# Nanobody substitutions against the nickel uptake substrate-specific transmembrane region of Planctomycetaceae

Target sequence: MNSRNWIVSTKLLALLCCLTLGCGETVSDRPELGQVTGQVTFDGKPLADADVLFQPQHGRASTSKTDNDGFYKMDYLNDITGAVVGHNRVLITTGREADESNPGDGRPELLPGRYHAQTILSADVQPGSNQIDFHLTSESKVN

Starting nanobody, numbered sequentially along the chain: DVQLVESGGGLVQPGGSLRLSCAASESTFSNYLMAWYRQGPGEQRELVAVISSEGETLYADSVKGRFTISRDNAKNMVYLLMSNLRPEDTAVYYCNRLFGRPWGQGTQVTVSS

Folding the sequences together gives this model.
Amino acid sequence: MNSRNWIVSTKLLALLCCLTLGCGETVSDRPELGQVTGQVTFDGKPLADADVLFQPQHGRASTSKTDNDGFYKMDYLNDITGAVVGHNRVLITTGREADESNPGDGRPELLPGRYHAQTILSADVQPGSNQIDFHLTSESKVN
Amino acid sequence: DVQLVESGGGLVQPGGSLRLSCAASESTFSNYLMAWYRQGPGEQRELVAVISSEGETLYADSVKGRFTISRDNAKNMVYLLMSNLRPEDTAVYYCNRLFGRPWGQGTQVTVSS
Repeated sequence: MNSRNWIVSTKLLALLCCLTLGCGETVSDRPELGQVTGQVTFDGKPLADADVLFQPQHGRASTSKTDNDGFYKMDYLNDITGAVVGHNRVLITTGREADESNPGDGRPELLPGRYHAQTILSADVQPGSNQIDFHLTSESKVN
Repeated sequence: DVQLVESGGGLVQPGGSLRLSCAASESTFSNYLMAWYRQGPGEQRELVAVISSEGETLYADSVKGRFTISRDNAKNMVYLLMSNLRPEDTAVYYCNRLFGRPWGQGTQVTVSS
């Protein structure tokens, strides 16, 4: 009693799946991403709870927050990880506003402008996995 | 939390100029890096410009030399002066703190070709 009438339906379903997949997932909506992890230190110490932004030459920036040991993993969009392949300028900040959910969680900006709005930091993201560390320093100006 | 109201968008011809405004309700506005973002049709939201509390600026490559971000901390205002507009600048423009949530309604900029 096992009929093989599914052979014709299977061919039609496979063709429809190919057509829908080709139409629905165009590369124009998502750039090539590389996976990015690393550590941020400040004056030789892990920099916890810092915001990290990778600004590509074109398209959406990726963001992350460092953990208690200064480690980060870049996120692109929703649950999609990574950063755009190619040259990225990198901004790192520590300042944030307290909000109603965490009233005591406000934090002043500790980093000099050379690590955010005047950033000297960059990363060349490759396809696949990238480990990119940032060793930040305070700057003492001699009088 | 902070409420952000964007304004100044509109319809403009290619090569034209617009000035966007962002009003913030938060009295500590001057303490934060502020940014303009934009989202074009069918695209993801992207960072356009950043300005620090001290007025240092950074621009996306696509707008560098054409757009100018500025702030008036006494008025809790951020501005985006857009010059030499192109059809690809068509988007909803949003103001926020860098890494900020939630997003405002934005202001539509349409550059007709």

All structures and outcomes here are computed predictions, with nothing measured in the laboratory.

## CDR2 and the neighbouring loops

Trial 1 changes binder Leu58 to Met in CDR2, and predicted affinity is higher than for the starting design. Leucine rests on target Arg89, Leu91 and Ala117, whereas methionine trades Ala117 for Gln55. A longer nonpolar chain may span this strand surface better. This design becomes the reference.

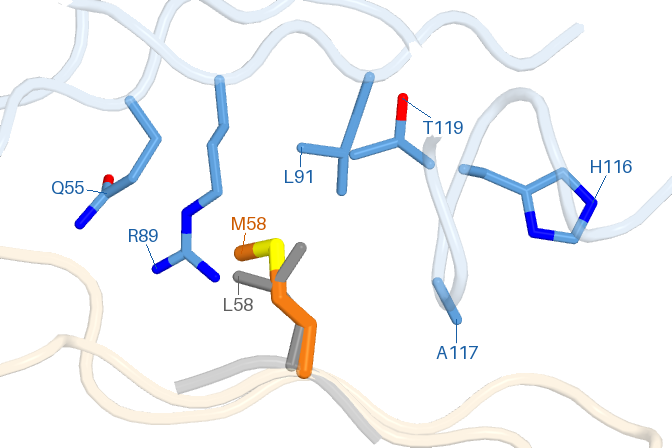
Leu58 to Met beside target Gln55, Arg89, Leu91 and Ala117, with the old side chain gray, the new one orange and target residues blue. Here and below, any dashes link polar atoms that lie close in one sampled model; only those that persist from model to model count as bonds in the text.

Trial 2 combines Thr28 to Trp in CDR1 with Ser52 to His and Met58 to Leu in CDR2, and is predicted to bind far worse. No reliable pose emerges. Thr28 has no persistent contact in the reference, and Ser52 only grazes target His116 and Ala117. Added bulk could interfere, but the causes cannot be separated. The reference stands.

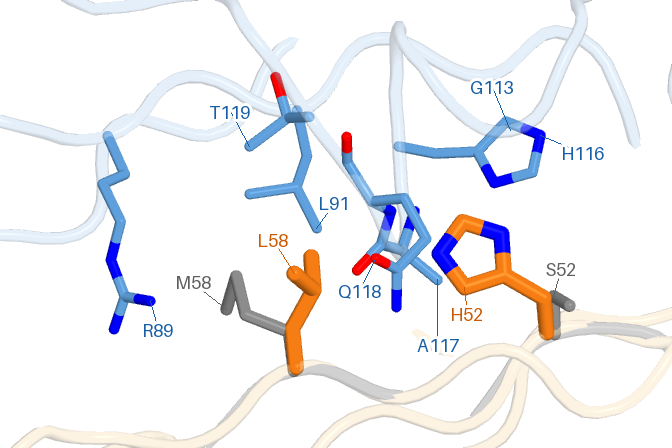
Met58 to Leu and Ser52 to His, laid onto the earlier pose near target Arg89, Leu91, His116 and Ala117.

In trial 3, Phe29 to Leu in CDR1 leaves predicted affinity essentially unchanged. Neither side chain consistently touches the target, which probably explains the indifference. Phe29 stays.

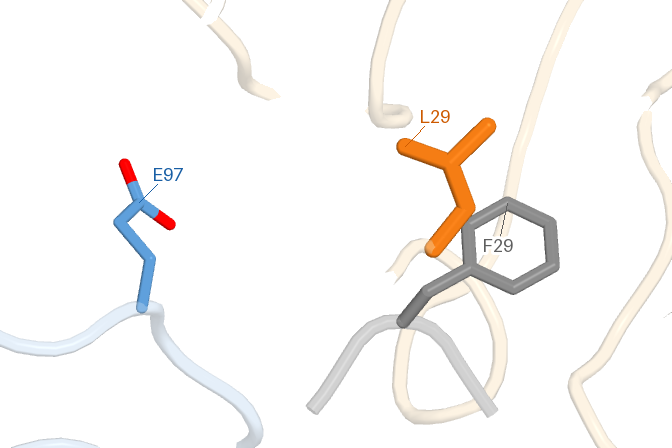
Phe29 to Leu, with target Glu97.

Trial 4 makes Glu56 to Asp and Tyr59 to Asp in CDR2, plus Arg97 to Ser in CDR3. Predicted affinity is lower. Position 56 still meets target Gln118, and the backbone at 59 still hydrogen-bonds to target Arg89. The salt bridge from binder Arg97 to target Glu97, however, becomes a hydrogen bond from serine. Losing that charge pair is a plausible but unisolated cause, and the set is dropped.

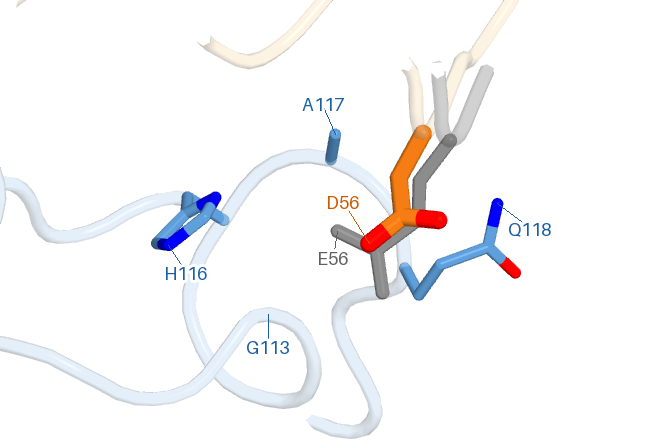
Glu56 to Asp near target His116, Ala117 and Gln118.

With Met58 to Glu, trial 5 is predicted to bind much worse. Methionine's packing against target Gln55, Arg89 and Leu91 gives way to an uncertain pose. Although Arg89 offers a positive charge, placing a carboxylate against Leu91 probably costs more than pairing could return. Met58 is retained.

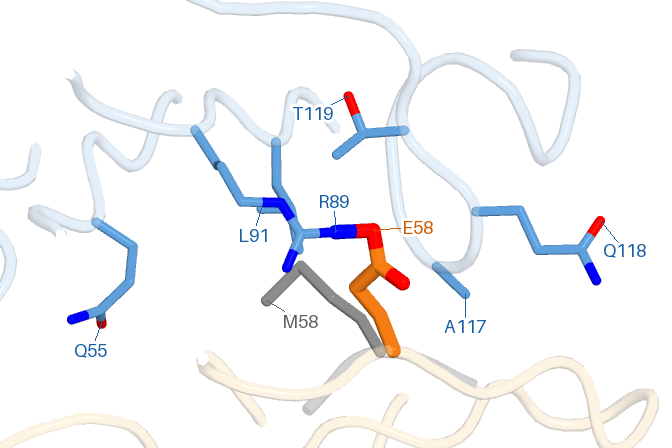
Met58 to Glu beside target Gln55, Arg89 and Leu91.

## The strand face and the Arg96–Glu97 loop

Trial 6 changes Phe99 to Lys in CDR3, and predicted affinity falls sharply. Phenylalanine covers target Asp51, Val52, Leu53, Thr63 and Thr93. Lysine keeps Asp51 and Thr63 but shifts toward Ser64 and Lys65, and binder Asp61 loses its salt bridge to target Arg89. The site appears to prefer nonpolar cover to a positive charge, despite its aspartate. Phe99 stays.

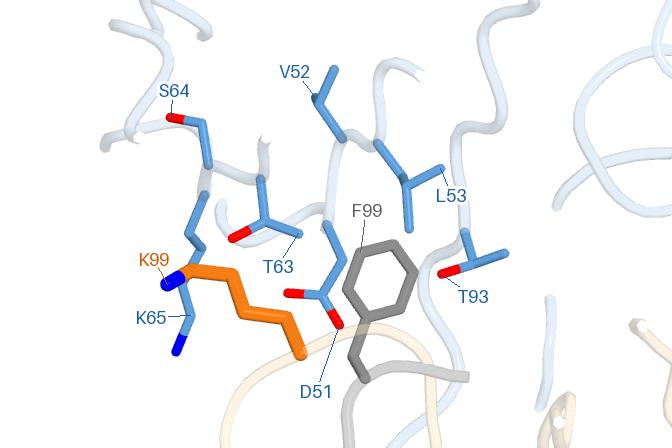
Phe99 to Lys among target Asp51, Leu53, Thr63 and Lys65.

Tyr32 to Ile in CDR1, tested in trial 7, is predicted to bind better. Both residues lie against target Arg96 and Glu97, but the surroundings change. Binder Thr28 now hydrogen-bonds to the backbone of target Ala98, and binder Asn31 to those of Arg96 and Asp105. Binder Asp1 also moves away from the like-charged target Glu100. The smaller side chain may let CDR1 settle closer, outweighing the loss of the Asp61 salt bridge and of binder Leu47's contact with target Leu53. The design with Ile32 and Met58 becomes the reference.

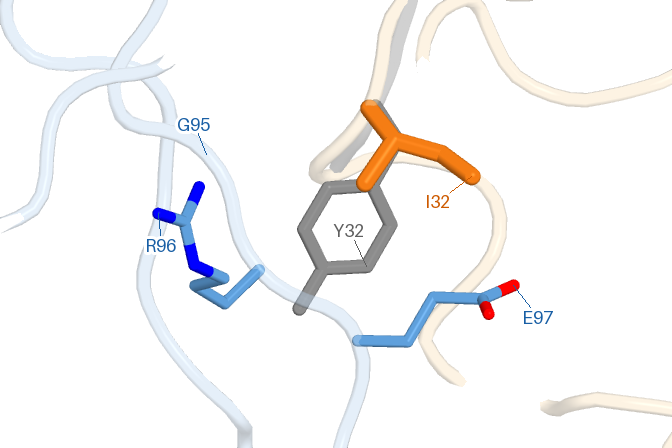
Tyr32 to Ile near target Gly95, Arg96 and Glu97, with the old binder laid onto the new pose.

## The surface around Leu91 and Gln118

Trial 8 tries Met58 to Glu on this reference, and predicted affinity is far lower. Glutamate leaves target Leu91 and only brushes Arg89 and Ala117, while binder Tyr59 loses its backbone hydrogen bond to Arg89. This supports a need for nonpolar packing at 58, so methionine remains.

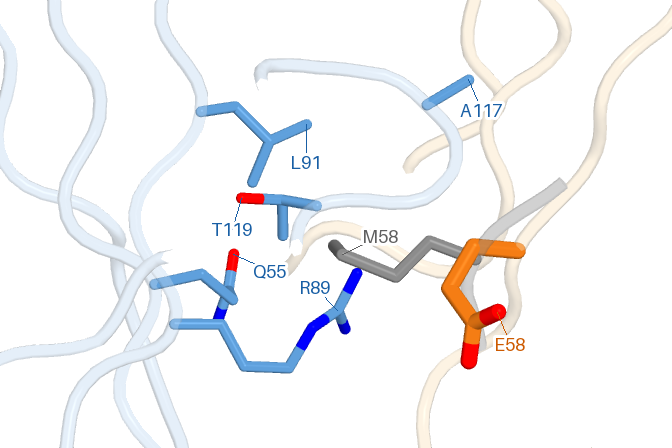
Met58 to Glu near target Arg89, Leu91 and Ala117.

Trial 9 joins Thr57 to Lys in CDR2 with Leu98 to Tyr and Phe99 to Ile in CDR3. The variant is predicted to bind far worse. Position 57 loses its backbone hydrogen bond to target Gln118, position 98 loses target Leu91, and position 99 loses target Val52 and Leu53. Binder Val50 also leaves Leu91. Thinner hydrophobic packing may be responsible, though no one substitution can be blamed. None is kept.

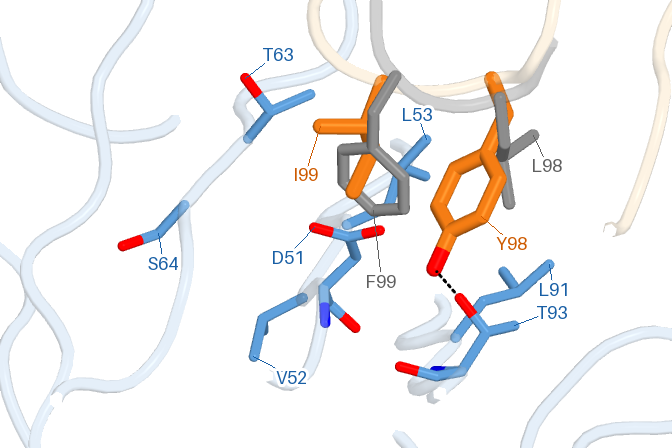
Phe99 to Ile and Leu98 to Tyr over target Val52, Leu53, Thr63 and Leu91.

In trial 10, Glu56 to Leu, Thr57 to Leu and Met58 to Glu together lower predicted affinity greatly. This CDR2 stretch normally meets target Gln118, Arg89 and Leu91, but the variant cannot be placed with confidence. Glu58 is damaging alone, so little can be learned about the leucines. The reference is unchanged.

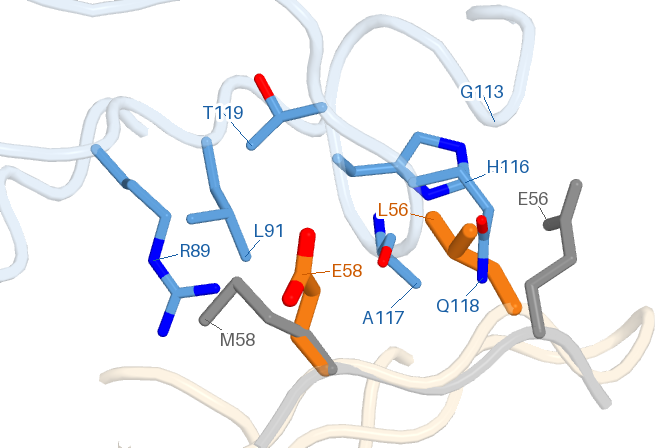
Glu56 to Leu and Met58 to Glu, laid onto the earlier pose near target Arg89, Leu91 and Gln118.

Trial 11 isolates Glu56 to Asp, with about the same predicted affinity. The shorter acid still packs against target Gln118 and adds a hydrogen bond to it, while binder Thr57 loses its own, perhaps an even exchange. This suggests that the loss in trial 4 came from the other substitutions. Glu56 stays.

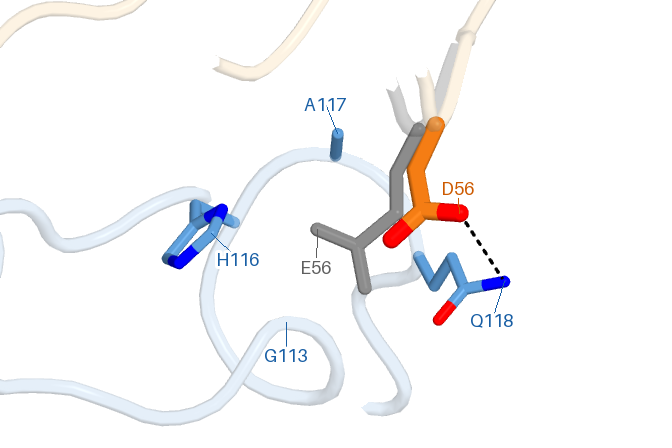
Glu56 to Asp beside target Ala117 and Gln118.

## CDR1 and the hydrophobic centre

Trial 12 combines Asn31 to Gly and Leu33 to Val in CDR1 with Ser52 to His in CDR2, and is predicted to bind much worse. No dependable pose is found. Glycine removes a side chain that bonds to the target backbone and rests on Arg107 and Pro108, while valine shortens one that reaches target Thr93 and His116. His52, shared with trial 2, is also suspect but is never tested alone. All three are discarded.

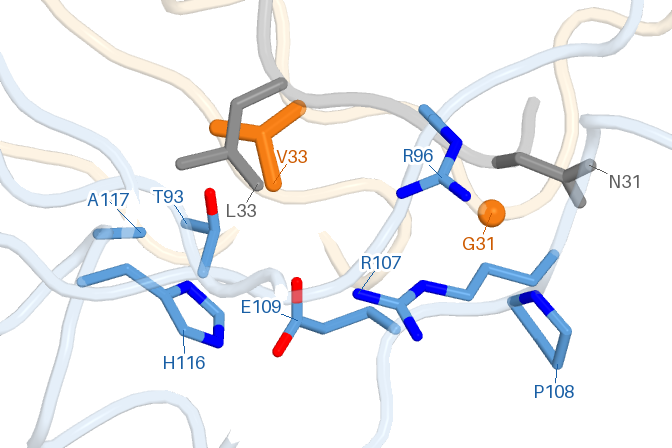
Asn31 to Gly and Leu33 to Val near target Thr93, Arg96, Pro108 and His116.

Predicted affinity is lower in trial 13, which changes Leu98 to Ile in CDR3. Leucine touches target Leu53 and Leu91, but isoleucine reaches only Leu53, and some CDR1 hydrogen bonds also disappear. With size and hydrophobicity matched, the position of the branch probably matters. Leu98 is kept.

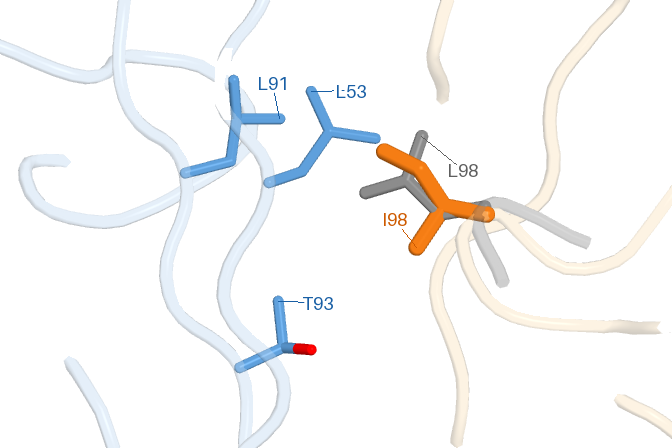
Leu98 to Ile against target Leu53, Leu91 and Thr93.

Trial 14 makes Ile32 to Tyr, Tyr59 to Thr and Phe99 to Tyr, one in each CDR. It is predicted to bind far worse. With tyrosine back at 32, binder Asn31 loses several contacts, and Thr59 lacks the backbone bond to target Arg89. Tyr99 leaves target Val52 and Leu53 for Ser64 and Lys65, as lysine did. Each could contribute, and a new salt bridge from binder Arg97 to target Asp51 does not compensate. The reference stands.

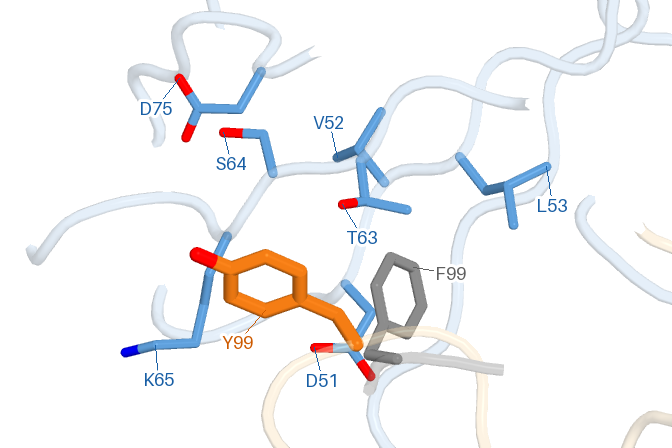
Phe99 to Tyr among target Asp51, Leu53, Ser64 and Lys65.

For trial 15, Thr28 to Asn and Ile32 to Tyr in CDR1 accompany Val50 to Gln in CDR2, and predicted affinity drops steeply. The pose is unresolved. Besides altering the residues facing target Arg96 to Ala98, the set puts a polar amide where valine meets target Leu91, which may be costly. It is not carried forward.

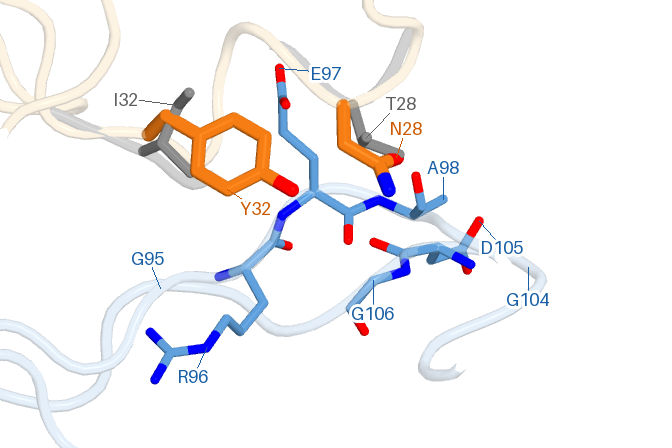
Thr28 to Asn and Ile32 to Tyr, laid onto the earlier pose near target Arg96, Glu97, Ala98 and Asp105.

Thr28 to Asn alone, in trial 16, makes no appreciable difference to predicted affinity. Asparagine only skims target Glu97 and Ala98, and both positions 28 and 31 lose their hydrogen bonds to the target backbone. New packing of binder Ile32 on target Gly95 and binder Leu33 on target Glu109 may compensate. These bonds therefore seem dispensable, and the loss in trial 15 probably arises at 32 or 50. Thr28 remains.

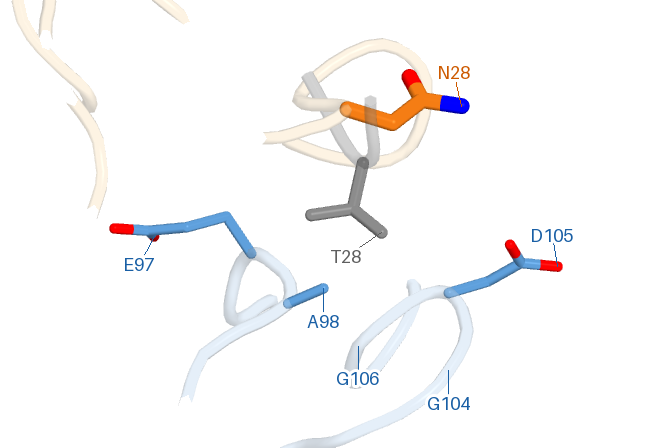
Thr28 to Asn near target Glu97, Ala98 and Asp105.

Trial 17 changes Leu33 to Tyr in CDR1 and is predicted to bind far worse. Leucine fits against target Thr93 and His116, whereas the tyrosine variant has no trustworthy pose. The ring may be too large for this space. Leu33 stays.

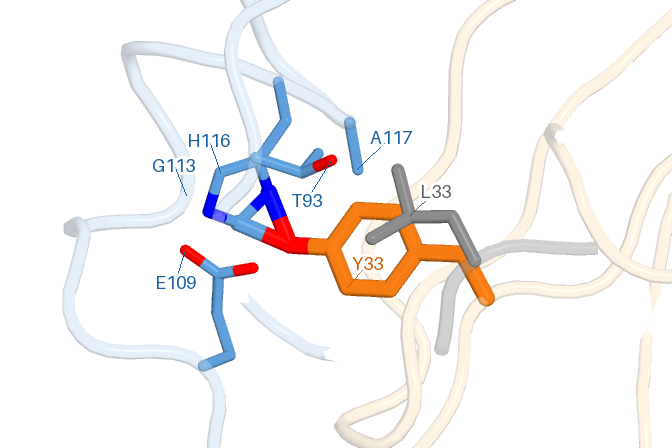
Leu33 to Tyr near target Thr93, Glu109 and His116.

Trial 18 brings together Glu26 to Phe in CDR1, Met58 to Phe in CDR2 and Phe99 to Ile in CDR3. Predicted affinity is higher. Phe26 keeps the contact with target Glu97 without placing acid beside acid. Phe58 extends methionine's contacts with target Arg89 and Leu91 to Gln55, Ala117 and Thr119. Ile99 gives up target Val52 but, unlike in trial 9, holds Leu53. Binder Ser27 gains a hydrogen bond to the target Ala98 backbone, and the Leu47 contact and Asp61 salt bridge return. Broader packing and reduced repulsion are plausible explanations, but the credit cannot be divided. All three are kept.

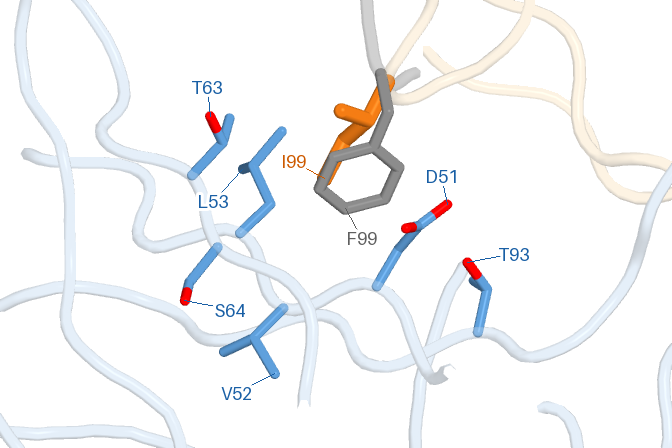
Phe99 to Ile over target Asp51, Val52, Leu53 and Thr63.

## The resulting interface

The trial 18 design is the best overall, with a confidently modelled interface and far higher predicted affinity than the start. It carries Glu26 to Phe, Tyr32 to Ile, Leu58 to Phe and Phe99 to Ile.

Final sequence: DVQLVESGGGLVQPGGSLRLSCAASFSTFSNILMAWYRQGPGEQRELVAVISSEGETFYADSVKGRFTISRDNAKNMVYLLMSNLRPEDTAVYYCNRLIGRPWGQGTQVTVSS

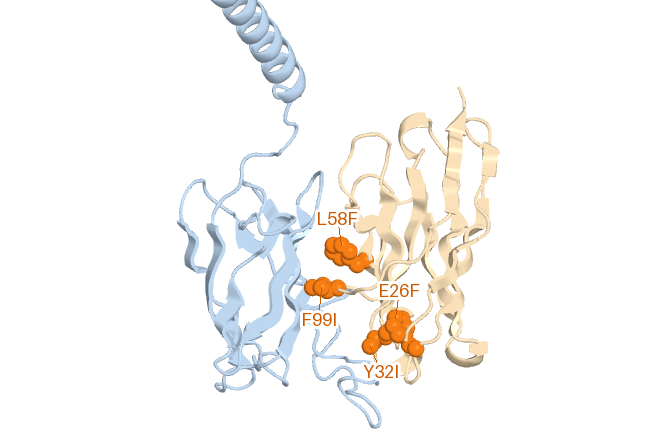
The final complex, with the target pale blue, the binder pale orange and side chains that differ from the start as orange spheres.

The predictions favor nonpolar cover over target Leu53 and Leu91, supplied by binder Leu47, Val50, Phe58, Leu98 and Ile99. Position 58 suits a large uncharged side chain, Met or Phe. Position 98 prefers Leu to Ile, and position 99 suits Phe or, in the final combination, Ile. In CDR1, the predictions favor Ile over Tyr at 32, against target Arg96, and Leu at 33, against target Thr93 and His116. Binder Asn31, Tyr59 and Asp61 add polar contacts, while positions 28, 29 and 56 tolerate the conservative substitutions tested.

The clearest things to avoid are Glu at 58, Lys at 99 and Tyr at 33. His52, Gln50 and Tyr at 98 or 99 are doubtful on evidence from combinations only. On this target, an opposite charge nearby is not predicted to make up for lost hydrophobic packing.